# Refining a minibinder against a bacterial M15 family metallopeptidase

Target, a bacterial M15 family metallopeptidase: MKKKSLLLAFVLGLSLITCNAQRTDIFRIDTLSNAVFVRMQGKSWPKGCTINRHDLRLLTLTYCDFNGGTQQGELICNKAIAEDLISIFQELYRRQYPIGRIQLIDDYDANDERSMQANNTSCFCYRVINGSKKLSAHARGMAVDLNPLYNPCVRQRKDGTLRVQPTTGRPYANRKRSFRHKITSSDLAYRLFTQHGFRWGGNWRTLKDYQHFEKNP

Starting design, a 70-residue minibinder: MTEEERLDVPGIEAVTPAYLVLYNREGLSADESSRALIAGAAAFAMGTGYTREEALDLFDEAWERMEKAL

A model of the two together, with the target as the first chain:
Amino acid sequence: MKKKSLLLAFVLGLSLITCNAQRTDIFRIDTLSNAVFVRMQGKSWPKGCTINRHDLRLLTLTYCDFNGGTQQGELICNKAIAEDLISIFQELYRRQYPIGRIQLIDDYDANDERSMQANNTSCFCYRVINGSKKLSAHARGMAVDLNPLYNPCVRQRKDGTLRVQPTTGRPYANRKRSFRHKITSSDLAYRLFTQHGFRWGGNWRTLKDYQHFEKNP
Amino acid sequence: MTEEERLDVPGIEAVTPAYLVLYNREGLSADESSRALIAGAAAFAMGTGYTREEALDLFDEAWERMEKAL
Repeated sequence: MKKKSLLLAFVLGLSLITCNAQRTDIFRIDTLSNAVFVRMQGKSWPKGCTINRHDLRLLTLTYCDFNGGTQQGELICNKAIAEDLISIFQELYRRQYPIGRIQLIDDYDANDERSMQANNTSCFCYRVINGSKKLSAHARGMAVDLNPLYNPCVRQRKDGTLRVQPTTGRPYANRKRSFRHKITSSDLAYRLFTQHGFRWGGNWRTLKDYQHFEKNP
Repeated sequence: MTEEERLDVPGIEAVTPAYLVLYNREGLSADESSRALIAGAAAFAMGTGYTREEALDLFDEAWERMEKAL
């Protein structure tokens, strides 16, 4: 009787091991290949870009989409946060945290509005902060925008109206409403990013950027 | 809370994937995607048995709620 119970437990354990061995989950950091860099030219990497390309890394990531499917995506980041992002996205995937898309912003011609309207999670895109010579956190490869359609950037205009980015994220601009995929201070993504030293744009005082996590050196 | 207000969040959440299909898979602009969703809503309202006048009243009421809520 004891031998049969032991055999059953062993067979079940073996089945679980073989199922896990068939997974193709990827969490990889690479330097930029020539092929990837060509995709970036004139888009996330415009003429006059001051970033050292050798400080950038390509992340290849597995994630859970909004349909419960498993997807593979790409981010480009500064090497300084590459290990942080691998750890964060591994845990997001393990916990089945839904992410709409993870595609290089270059697939959207580096157009922020188009990328956000697609609900695309993005990182590196070179641009200068308006009215300043400083680079944005995204231009340094030090910021991630997560599920931006559900987590818009909201600011009040001088006339009292709201500017919402993406514009089609307007249904999600009122954070007092209850809805799915909302990043809050109790959200798993908030906890993981802040544990890795990122700050959340939803805590900003005048502009609320609910998609945005950035880490400063 | 009115029954209409109880429907607003579920409605927004149900339509968001449809918008993303139109935008990402069909390649429509945000404007075209919004117009396509309105056309679909009109078709379902007709099939449900609303008159045009009833459907326009419902849309206007929803618009007013969204102005306050969003």

The site on the target included helical stretches around Gln117 and Ala118 and from Thr168 to Ala173, along with loops bearing Arg101, Leu149, Tyr150, Arg177, Phe179 and Arg180. The binder met it mainly through helix 1, with further contacts from the end of helix 3 and the terminal residue. All structures and binding outcomes here were predicted by computation, and none was measured. Each candidate was made from the best design so far and compared with it.

## Candidate 1: Thr16Phe

The binder's Thr16, in helix 1, packed against the target's Tyr150 and hydrogen bonded to its Tyr172. With phenylalanine there, the candidate scored far below the starting design and was dropped. No reliable binding pose emerged. A phenyl ring cannot replace the hydroxyl's hydrogen bond and was probably too large for the space beside the tyrosines.

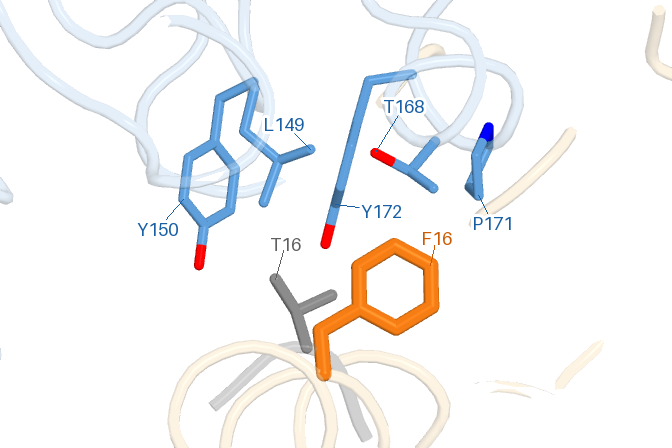
Thr16Phe laid onto the earlier pose near the target's Tyr150 and Tyr172, with the old side chain gray, the new one orange and target residues blue. Each close-up shows one of several predicted models, with close polar atoms joined by dashes; the discussion ignores those that don't recur across predictions.

## Candidate 2: Ala30Val

Ala30, in the binder's helix 2, only grazed the target's Gln117 and Thr168. Replacing it with valine left predicted affinity about level, so alanine stayed. Valine packed against both residues, but the binder's Tyr23 lost its hydrogen bond to the backbone of the target's Arg114. The gain and loss may have cancelled.

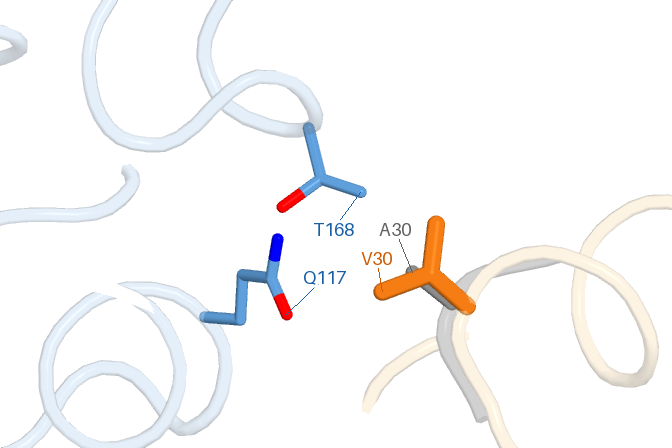
Ala30Val beside the target's Gln117 and Thr168.

## Candidate 3: Met66Gln

Met66, in the binder's helix 3, had no lasting contact with the target. Glutamine was predicted to strengthen binding, and this candidate became the best design so far.

The new amide hydrogen bonded to the target's Arg177, a partner poorly served by methionine. The binder's Val9 also gained packing on Arg177, and its Leu70 settled against the target's Leu162 and Ala173. The polar link may have steadied this end of the interface.

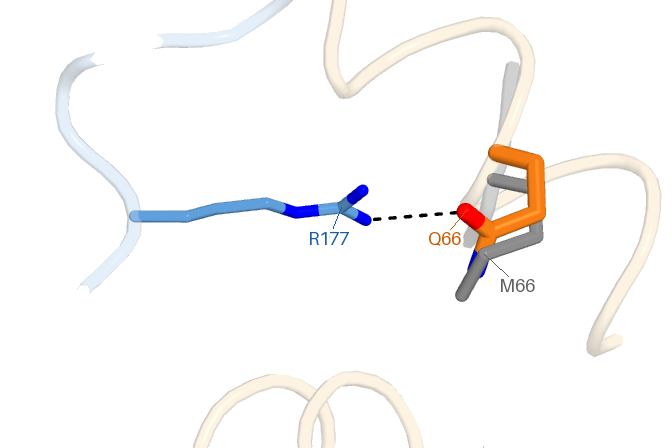
Met66Gln with the target's Arg177.

## Candidate 4: Val9Met and Tyr23Phe

Both replacements lay in helix 1 of the binder, which now carried Gln66. Val9 packed on the target's Arg177. Tyr23 rested on the target's Gln117 and Ala118 and hydrogen bonded to Gln117 and the Arg114 backbone.

Predicted affinity fell sharply, no dependable pose was found, and the pair was discarded. Removing the tyrosine hydroxyl was a plausible cause, though this candidate could not separate the two replacements.

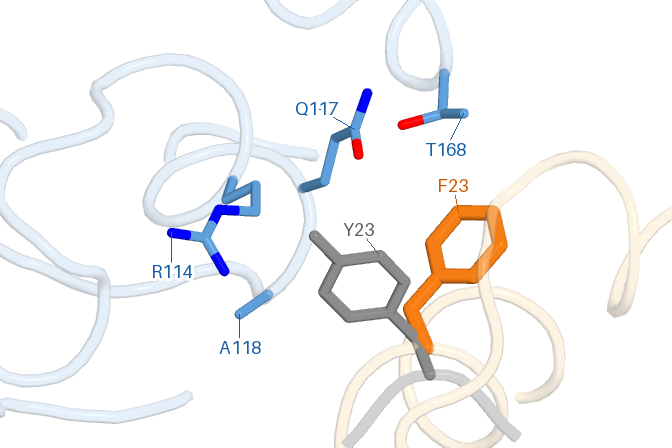
Tyr23Phe laid onto the earlier pose near the target's Arg114, Gln117 and Ala118.

## Candidate 5: Glu26Tyr and Ala30Val

The binder's Glu26, in helix 1, made no consistent target contact, while Ala30 lay just within reach of the target's Gln117 and Thr168. The pair was computed to be roughly neutral and was not kept.

Tyr26 found no regular partner. Val30 again packed on Gln117 and Thr168 as the binder's Tyr23 lost its bond to the target's Arg114 backbone. The salt bridge from the binder's Glu4 to the target's Arg177 also disappeared.

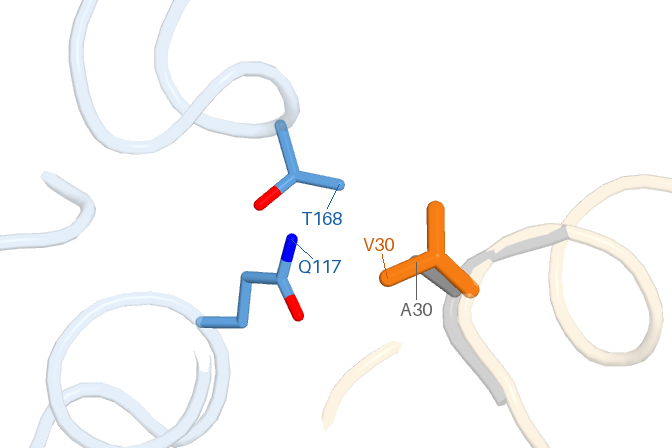
Ala30Val next to the target's Gln117 and Thr168.

## Candidate 6: Pro17Asp and Tyr23Phe

Pro17, in the binder's helix 1, had no stable contact with the target, whereas Tyr23 engaged the target's Arg114, Gln117 and Ala118. With aspartate and phenylalanine in their places, the candidate was expected to be a much weaker binder and was set aside.

Its pose was uncertain. Tyr23Phe was the replacement shared with candidate 4, which increased the suspicion that the hydroxyl mattered.

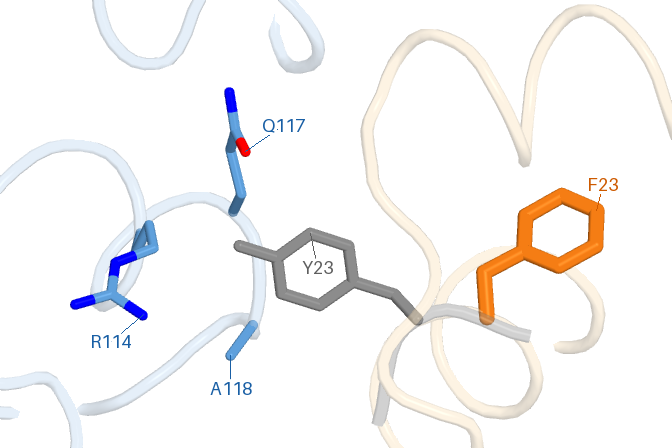
Tyr23Phe placed on the earlier pose beside the target's Arg114, Gln117 and Ala118.

## Candidate 7: Glu4Trp

Glu4, early in the binder's helix 1, formed a salt bridge with the target's Arg177. Tryptophan was computed to be strongly unfavorable, and glutamate stayed.

The indole packed on Arg177, but the binder's Val9 lost that contact. The binder's Glu13 also lost its salt bridge and backbone hydrogen bond with the target's Arg180. The bulky ring probably disturbed how helix 1 met this loop.

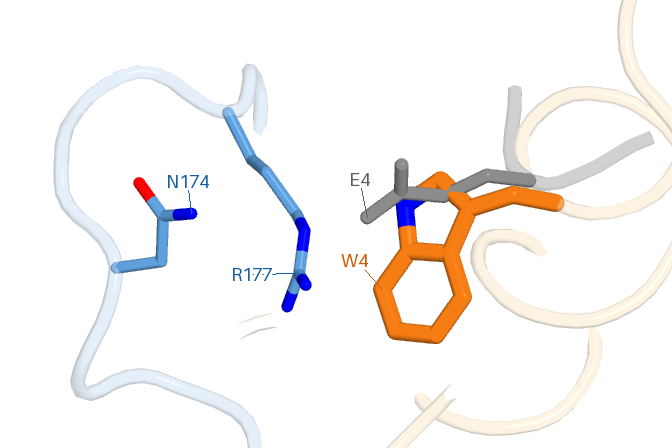
Glu4Trp near the target's Asn174 and Arg177.

## Candidate 8: Pro17Asp

The binder's Pro17, which lacked a regular target partner, was replaced with aspartate on its own. The candidate scored about the same as the best design so far and was not adopted.

Asp17 formed a salt bridge with the target's Arg180, and the binder's Val9 and Glu13 gained packing on the target's Phe179 and Arg180, respectively. Against this, the binder's Glu4 lost its bridge to the target's Arg177, and its Leu20 left the target's Asn119. Since aspartate was tolerated alone, Tyr23Phe was the likely cause of the drop in candidate 6.

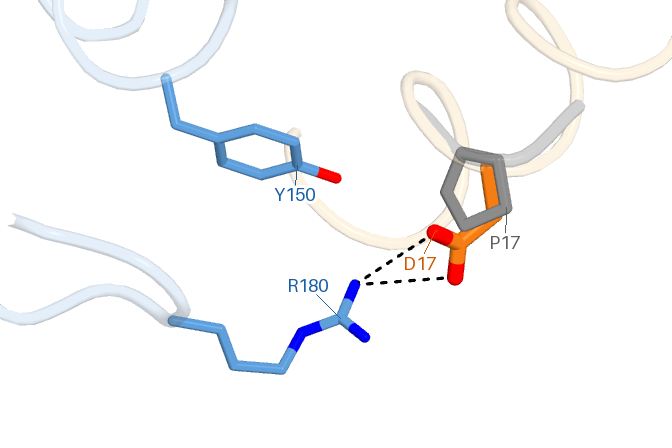
Pro17Asp with the target's Tyr150 and Arg180.

## Candidate 9: Ala30Val

Valine was tried alone in the Gln66 design, where the binder's Ala30 lightly brushed the target's Gln117 and Thr168. Predicted affinity hardly moved, and alanine remained. Once more, valine gained packing on both residues while the binder's Tyr23 lost its bond to the target's Arg114 backbone, suggesting a consistent trade between the two positions.

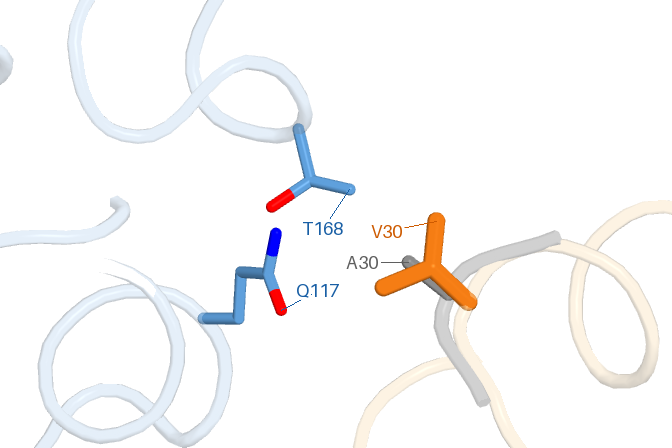
Ala30Val alongside the target's Gln117 and Thr168.

## Candidate 10: Glu4Gln

This replacement put a neutral amide of similar size in place of the binder's Glu4, which paired with the target's Arg177. It was predicted to leave binding essentially unchanged and was not carried forward.

Gln4 made no sustained target contact. The salt bridge therefore seemed dispensable, and tryptophan's penalty had more likely come from bulk than from lost charge.

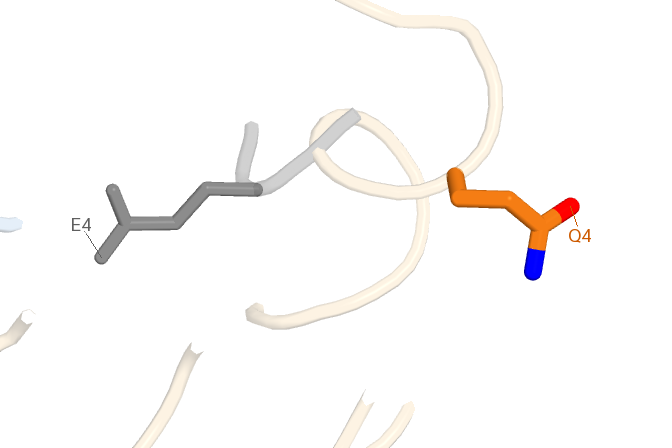
Glu4Gln with the old binder laid onto the new pose and no target residue close enough to be drawn.

## Candidate 11: Glu4Asn and Tyr19Phe

In the binder's helix 1, Glu4 bridged to the target's Arg177 and Tyr19 packed against the target's Thr168. Together, asparagine and phenylalanine were predicted to weaken binding greatly, and neither was kept.

The candidate could not be placed reliably. Because position 4 had tolerated an amide, suspicion fell on Tyr19Phe, which removed a hydroxyl that in the starting design had bonded to the target's Thr168 and Gln117 backbone. Neither replacement was tested alone, however.

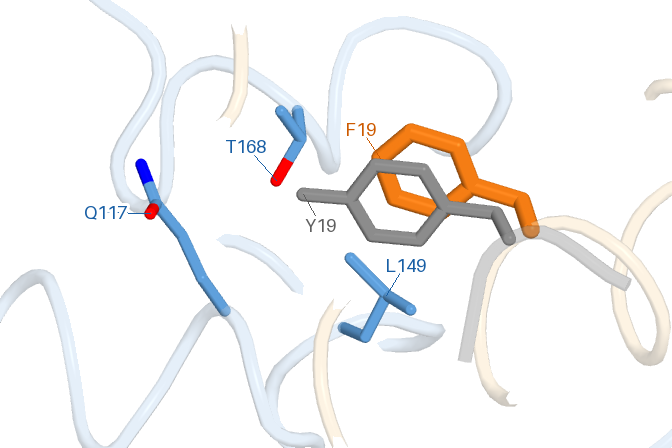
Tyr19Phe laid onto the earlier pose near the target's Gln117, Leu149 and Thr168.

## Candidate 12: Glu67Arg

Glu67, in the binder's helix 3, made only glancing contact with the target's Arg170. Reversing its charge was computed to make little difference, so glutamate stayed. Arg67 was just as marginal a contact, probably too peripheral for its charge to matter.

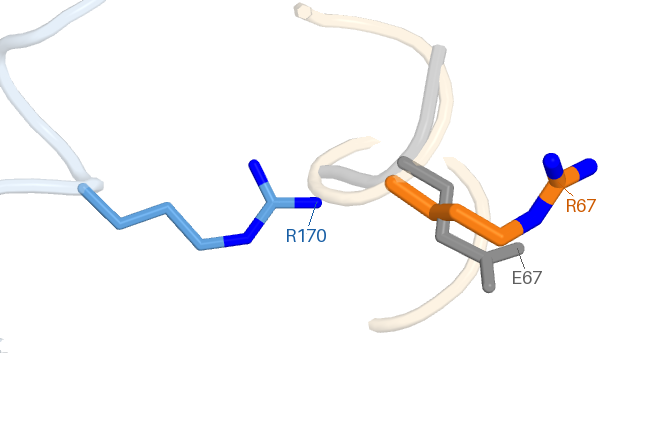
Glu67Arg near the target's Arg170.

## Candidate 13: Thr16Trp

The binder's Thr16 sat against the target's Tyr150 and Tyr172 and hydrogen bonded to the latter. With tryptophan, predicted affinity fell steeply, and the candidate was dropped.

As with phenylalanine, no trustworthy pose emerged. Both results suggested a snug site that suited a small polar side chain, although they did not distinguish crowding from loss of the hydroxyl.

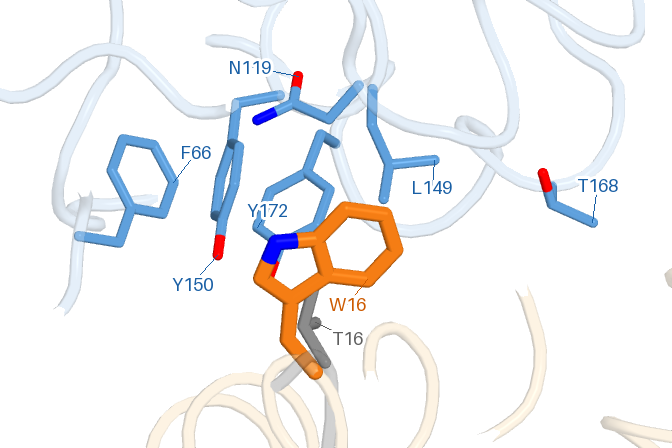
Thr16Trp laid onto the earlier pose among the target's Leu149, Tyr150, Thr168 and Tyr172.

## Candidate 14: Ile12Glu

Ile12, in the binder's helix 1, packed against the rings of the target's Pro171 and Tyr172. The glutamate candidate scored far below the best design so far, and isoleucine stayed.

Glu12 still touched Pro171 and gained a backbone hydrogen bond with Tyr172 and a salt bridge with the target's Arg177, but it no longer packed on Tyr172. The binder's Gln66 lost Arg177, and its Leu70 lost the target's Leu162. New polar contacts apparently could not make up for the nonpolar fit and the helix 3 contacts.

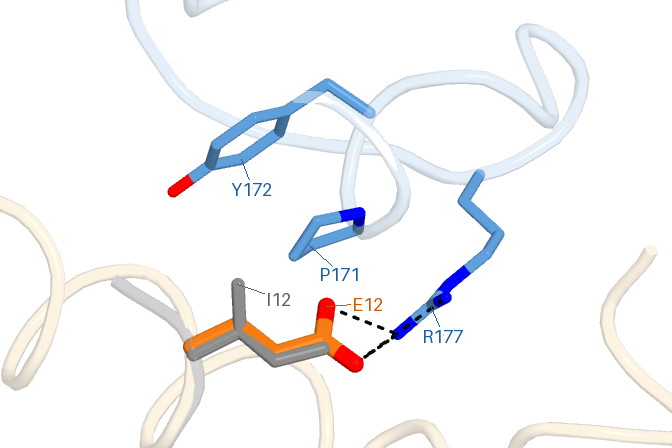
Ile12Glu with the target's Pro171, Tyr172 and Arg177.

## Candidate 15: Tyr23Asp

Aspartate replaced the binder's Tyr23, which lay on the target's Gln117 and Ala118 and hydrogen bonded to Gln117 and the Arg114 backbone. The replacement was computed to be highly unfavorable and was discarded.

The pose was again unresolved. Aspartate is polar but lacks tyrosine's reach and flat surface. Taken with the phenylalanine candidates, this suggested that the site needed both the ring and its hydroxyl.

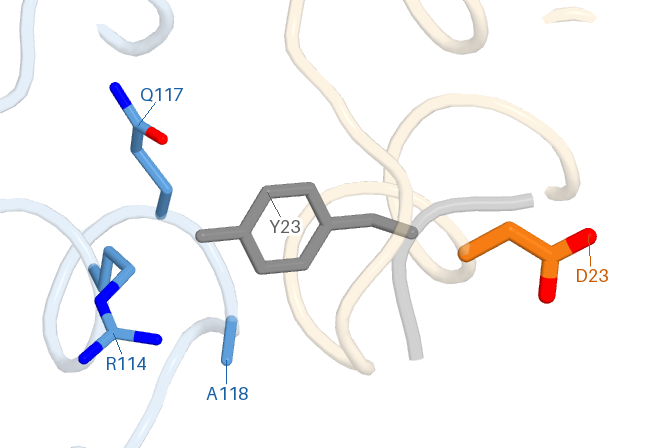
Tyr23Asp laid onto the earlier pose near the target's Arg114, Gln117 and Ala118.

## Candidate 16: Val9Met and Pro17Asp

The binder's Val9 packed on the target's Arg177, and Pro17 had no persistent partner. With methionine and aspartate, predicted affinity rose, and this candidate became the best design so far.

Met9 reached both Arg177 and Phe179 of the target, while Asp17 formed a salt bridge with its Arg180 and the binder's Glu13 gained packing there. These gains apparently outweighed the contacts that the binder's Glu4, Leu20 and Leu70 lost with the target's Arg177, Asn119 and Ala173, respectively.

Aspartate alone had been neutral, so the longer, flexible methionine probably contributed, either independently or in concert with it. The result also pointed to Tyr23Phe as the problem in candidate 4.

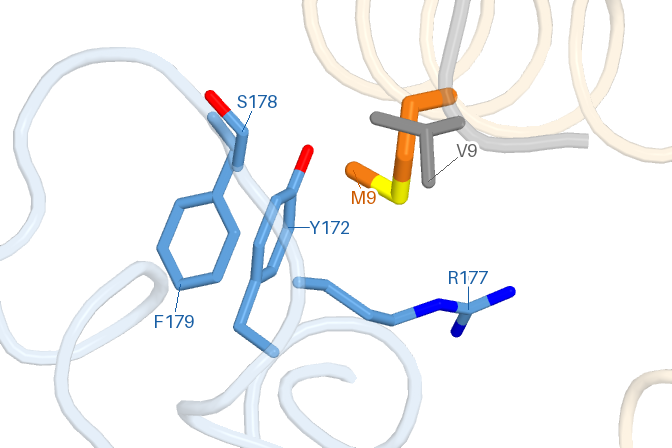
Val9Met near the target's Tyr172, Arg177 and Phe179.

## Candidate 17: Ile12Met

In the design now carrying Met9, Asp17 and Gln66, methionine replaced the binder's Ile12, which rested on the target's Pro171 and Tyr172. The candidate was expected to be a far weaker binder and was not kept.

Met12 packed only on Pro171. The binder's Gln66 lost its hydrogen bonds with the target's Arg170 and Arg177, and its Tyr19 lost the bond to the target's Gln117 backbone. Since both glutamate and methionine gave up packing on Tyr172, isoleucine's branched shape probably mattered beyond its nonpolar character.

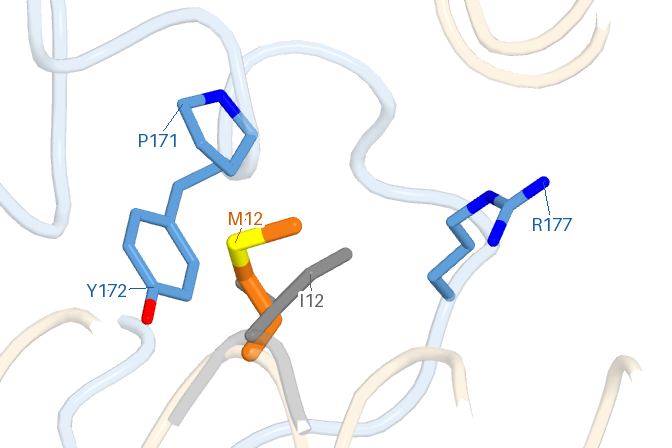
Ile12Met beside the target's Pro171, Tyr172 and Arg177.

## Candidate 18: Leu20Tyr and Asn24Trp

In the binder's helix 1, Leu20 packed on the target's Ala118 and Leu149. Asn24 lay against the target's Arg101 and Ala118 and hydrogen bonded to the Ala118 backbone. The two aromatic replacements were predicted to weaken binding markedly, and both were dropped.

Tyr20 hydrogen bonded to Arg101 and packed on it and Ala118, but left Leu149. Trp24 packed on the target's Tyr108 and Ala118 without the backbone bond. The binder's Tyr19 and Tyr23 lost their bonds to the target's Gln117 and Arg114 backbones, and Tyr19 also left Leu149. The added bulk may have shifted the helix, though neither replacement could be singled out.

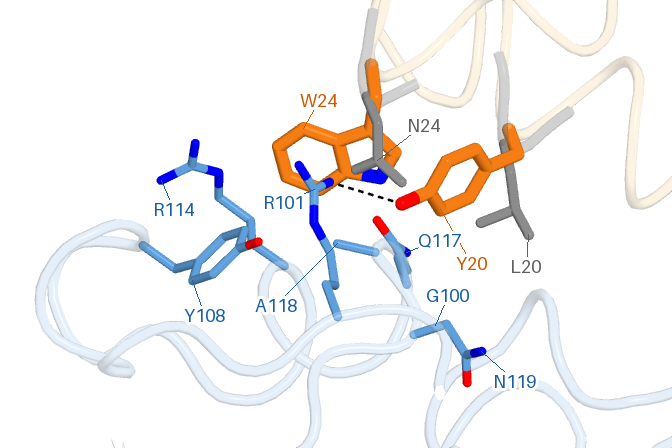
Leu20Tyr and Asn24Trp near the target's Arg101, Tyr108 and Ala118.

## The best design

Candidate 16 was the best overall, carrying Val9Met, Pro17Asp and Met66Gln. It scored far above the starting design, and its interface was predicted with confidence.

Final sequence: MTEEERLDMPGIEAVTDAYLVLYNREGLSADESSRALIAGAAAFAMGTGYTREEALDLFDEAWERQEKAL

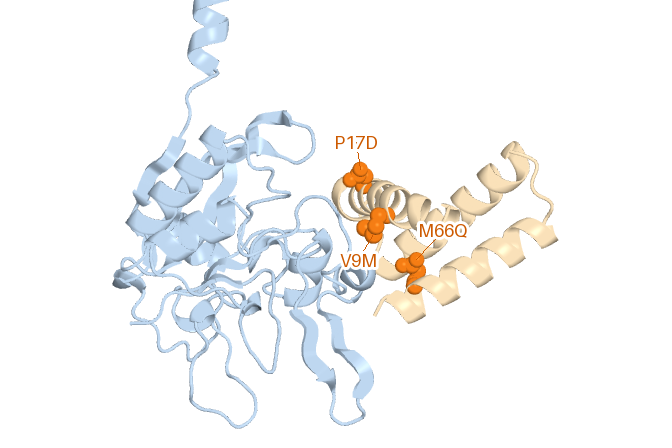
The final complex, with the target pale blue, the binder pale orange and the side chains that differ from the start as orange spheres.

## What this target wants from a binder

The predictions favored a closely fitting helix 1: branched, nonpolar Ile12 on the target's Pro171 and Tyr172, and small, polar Thr16 against its Tyr150 and Tyr172. They also favored the binder's Tyr23, whose ring and hydroxyl engaged the target's Arg114, Gln117 and Ala118. The binder's Tyr19, Leu20 and Asn24 appeared worth preserving too, although they were changed only in pairs.

The predicted gains came at the target's loop from Arg177 to Arg180. There, the favored binder offered a neutral hydrogen-bonding Gln66 to Arg177, and combined a long, nonpolar Met9 on Arg177 and Phe179 with an acidic Asp17 that joined Glu13 at Arg180. The tested changes at binder positions 26, 30 and 67 made little computed difference.

The predictions disfavored large aromatics at binder positions 4 and 16 or at 20 and 24 together, unbranched glutamate or methionine at 12, and loss of the tyrosine at 23. A new salt bridge or extra packing was not enough for a predicted gain when it came at the expense of these established contacts.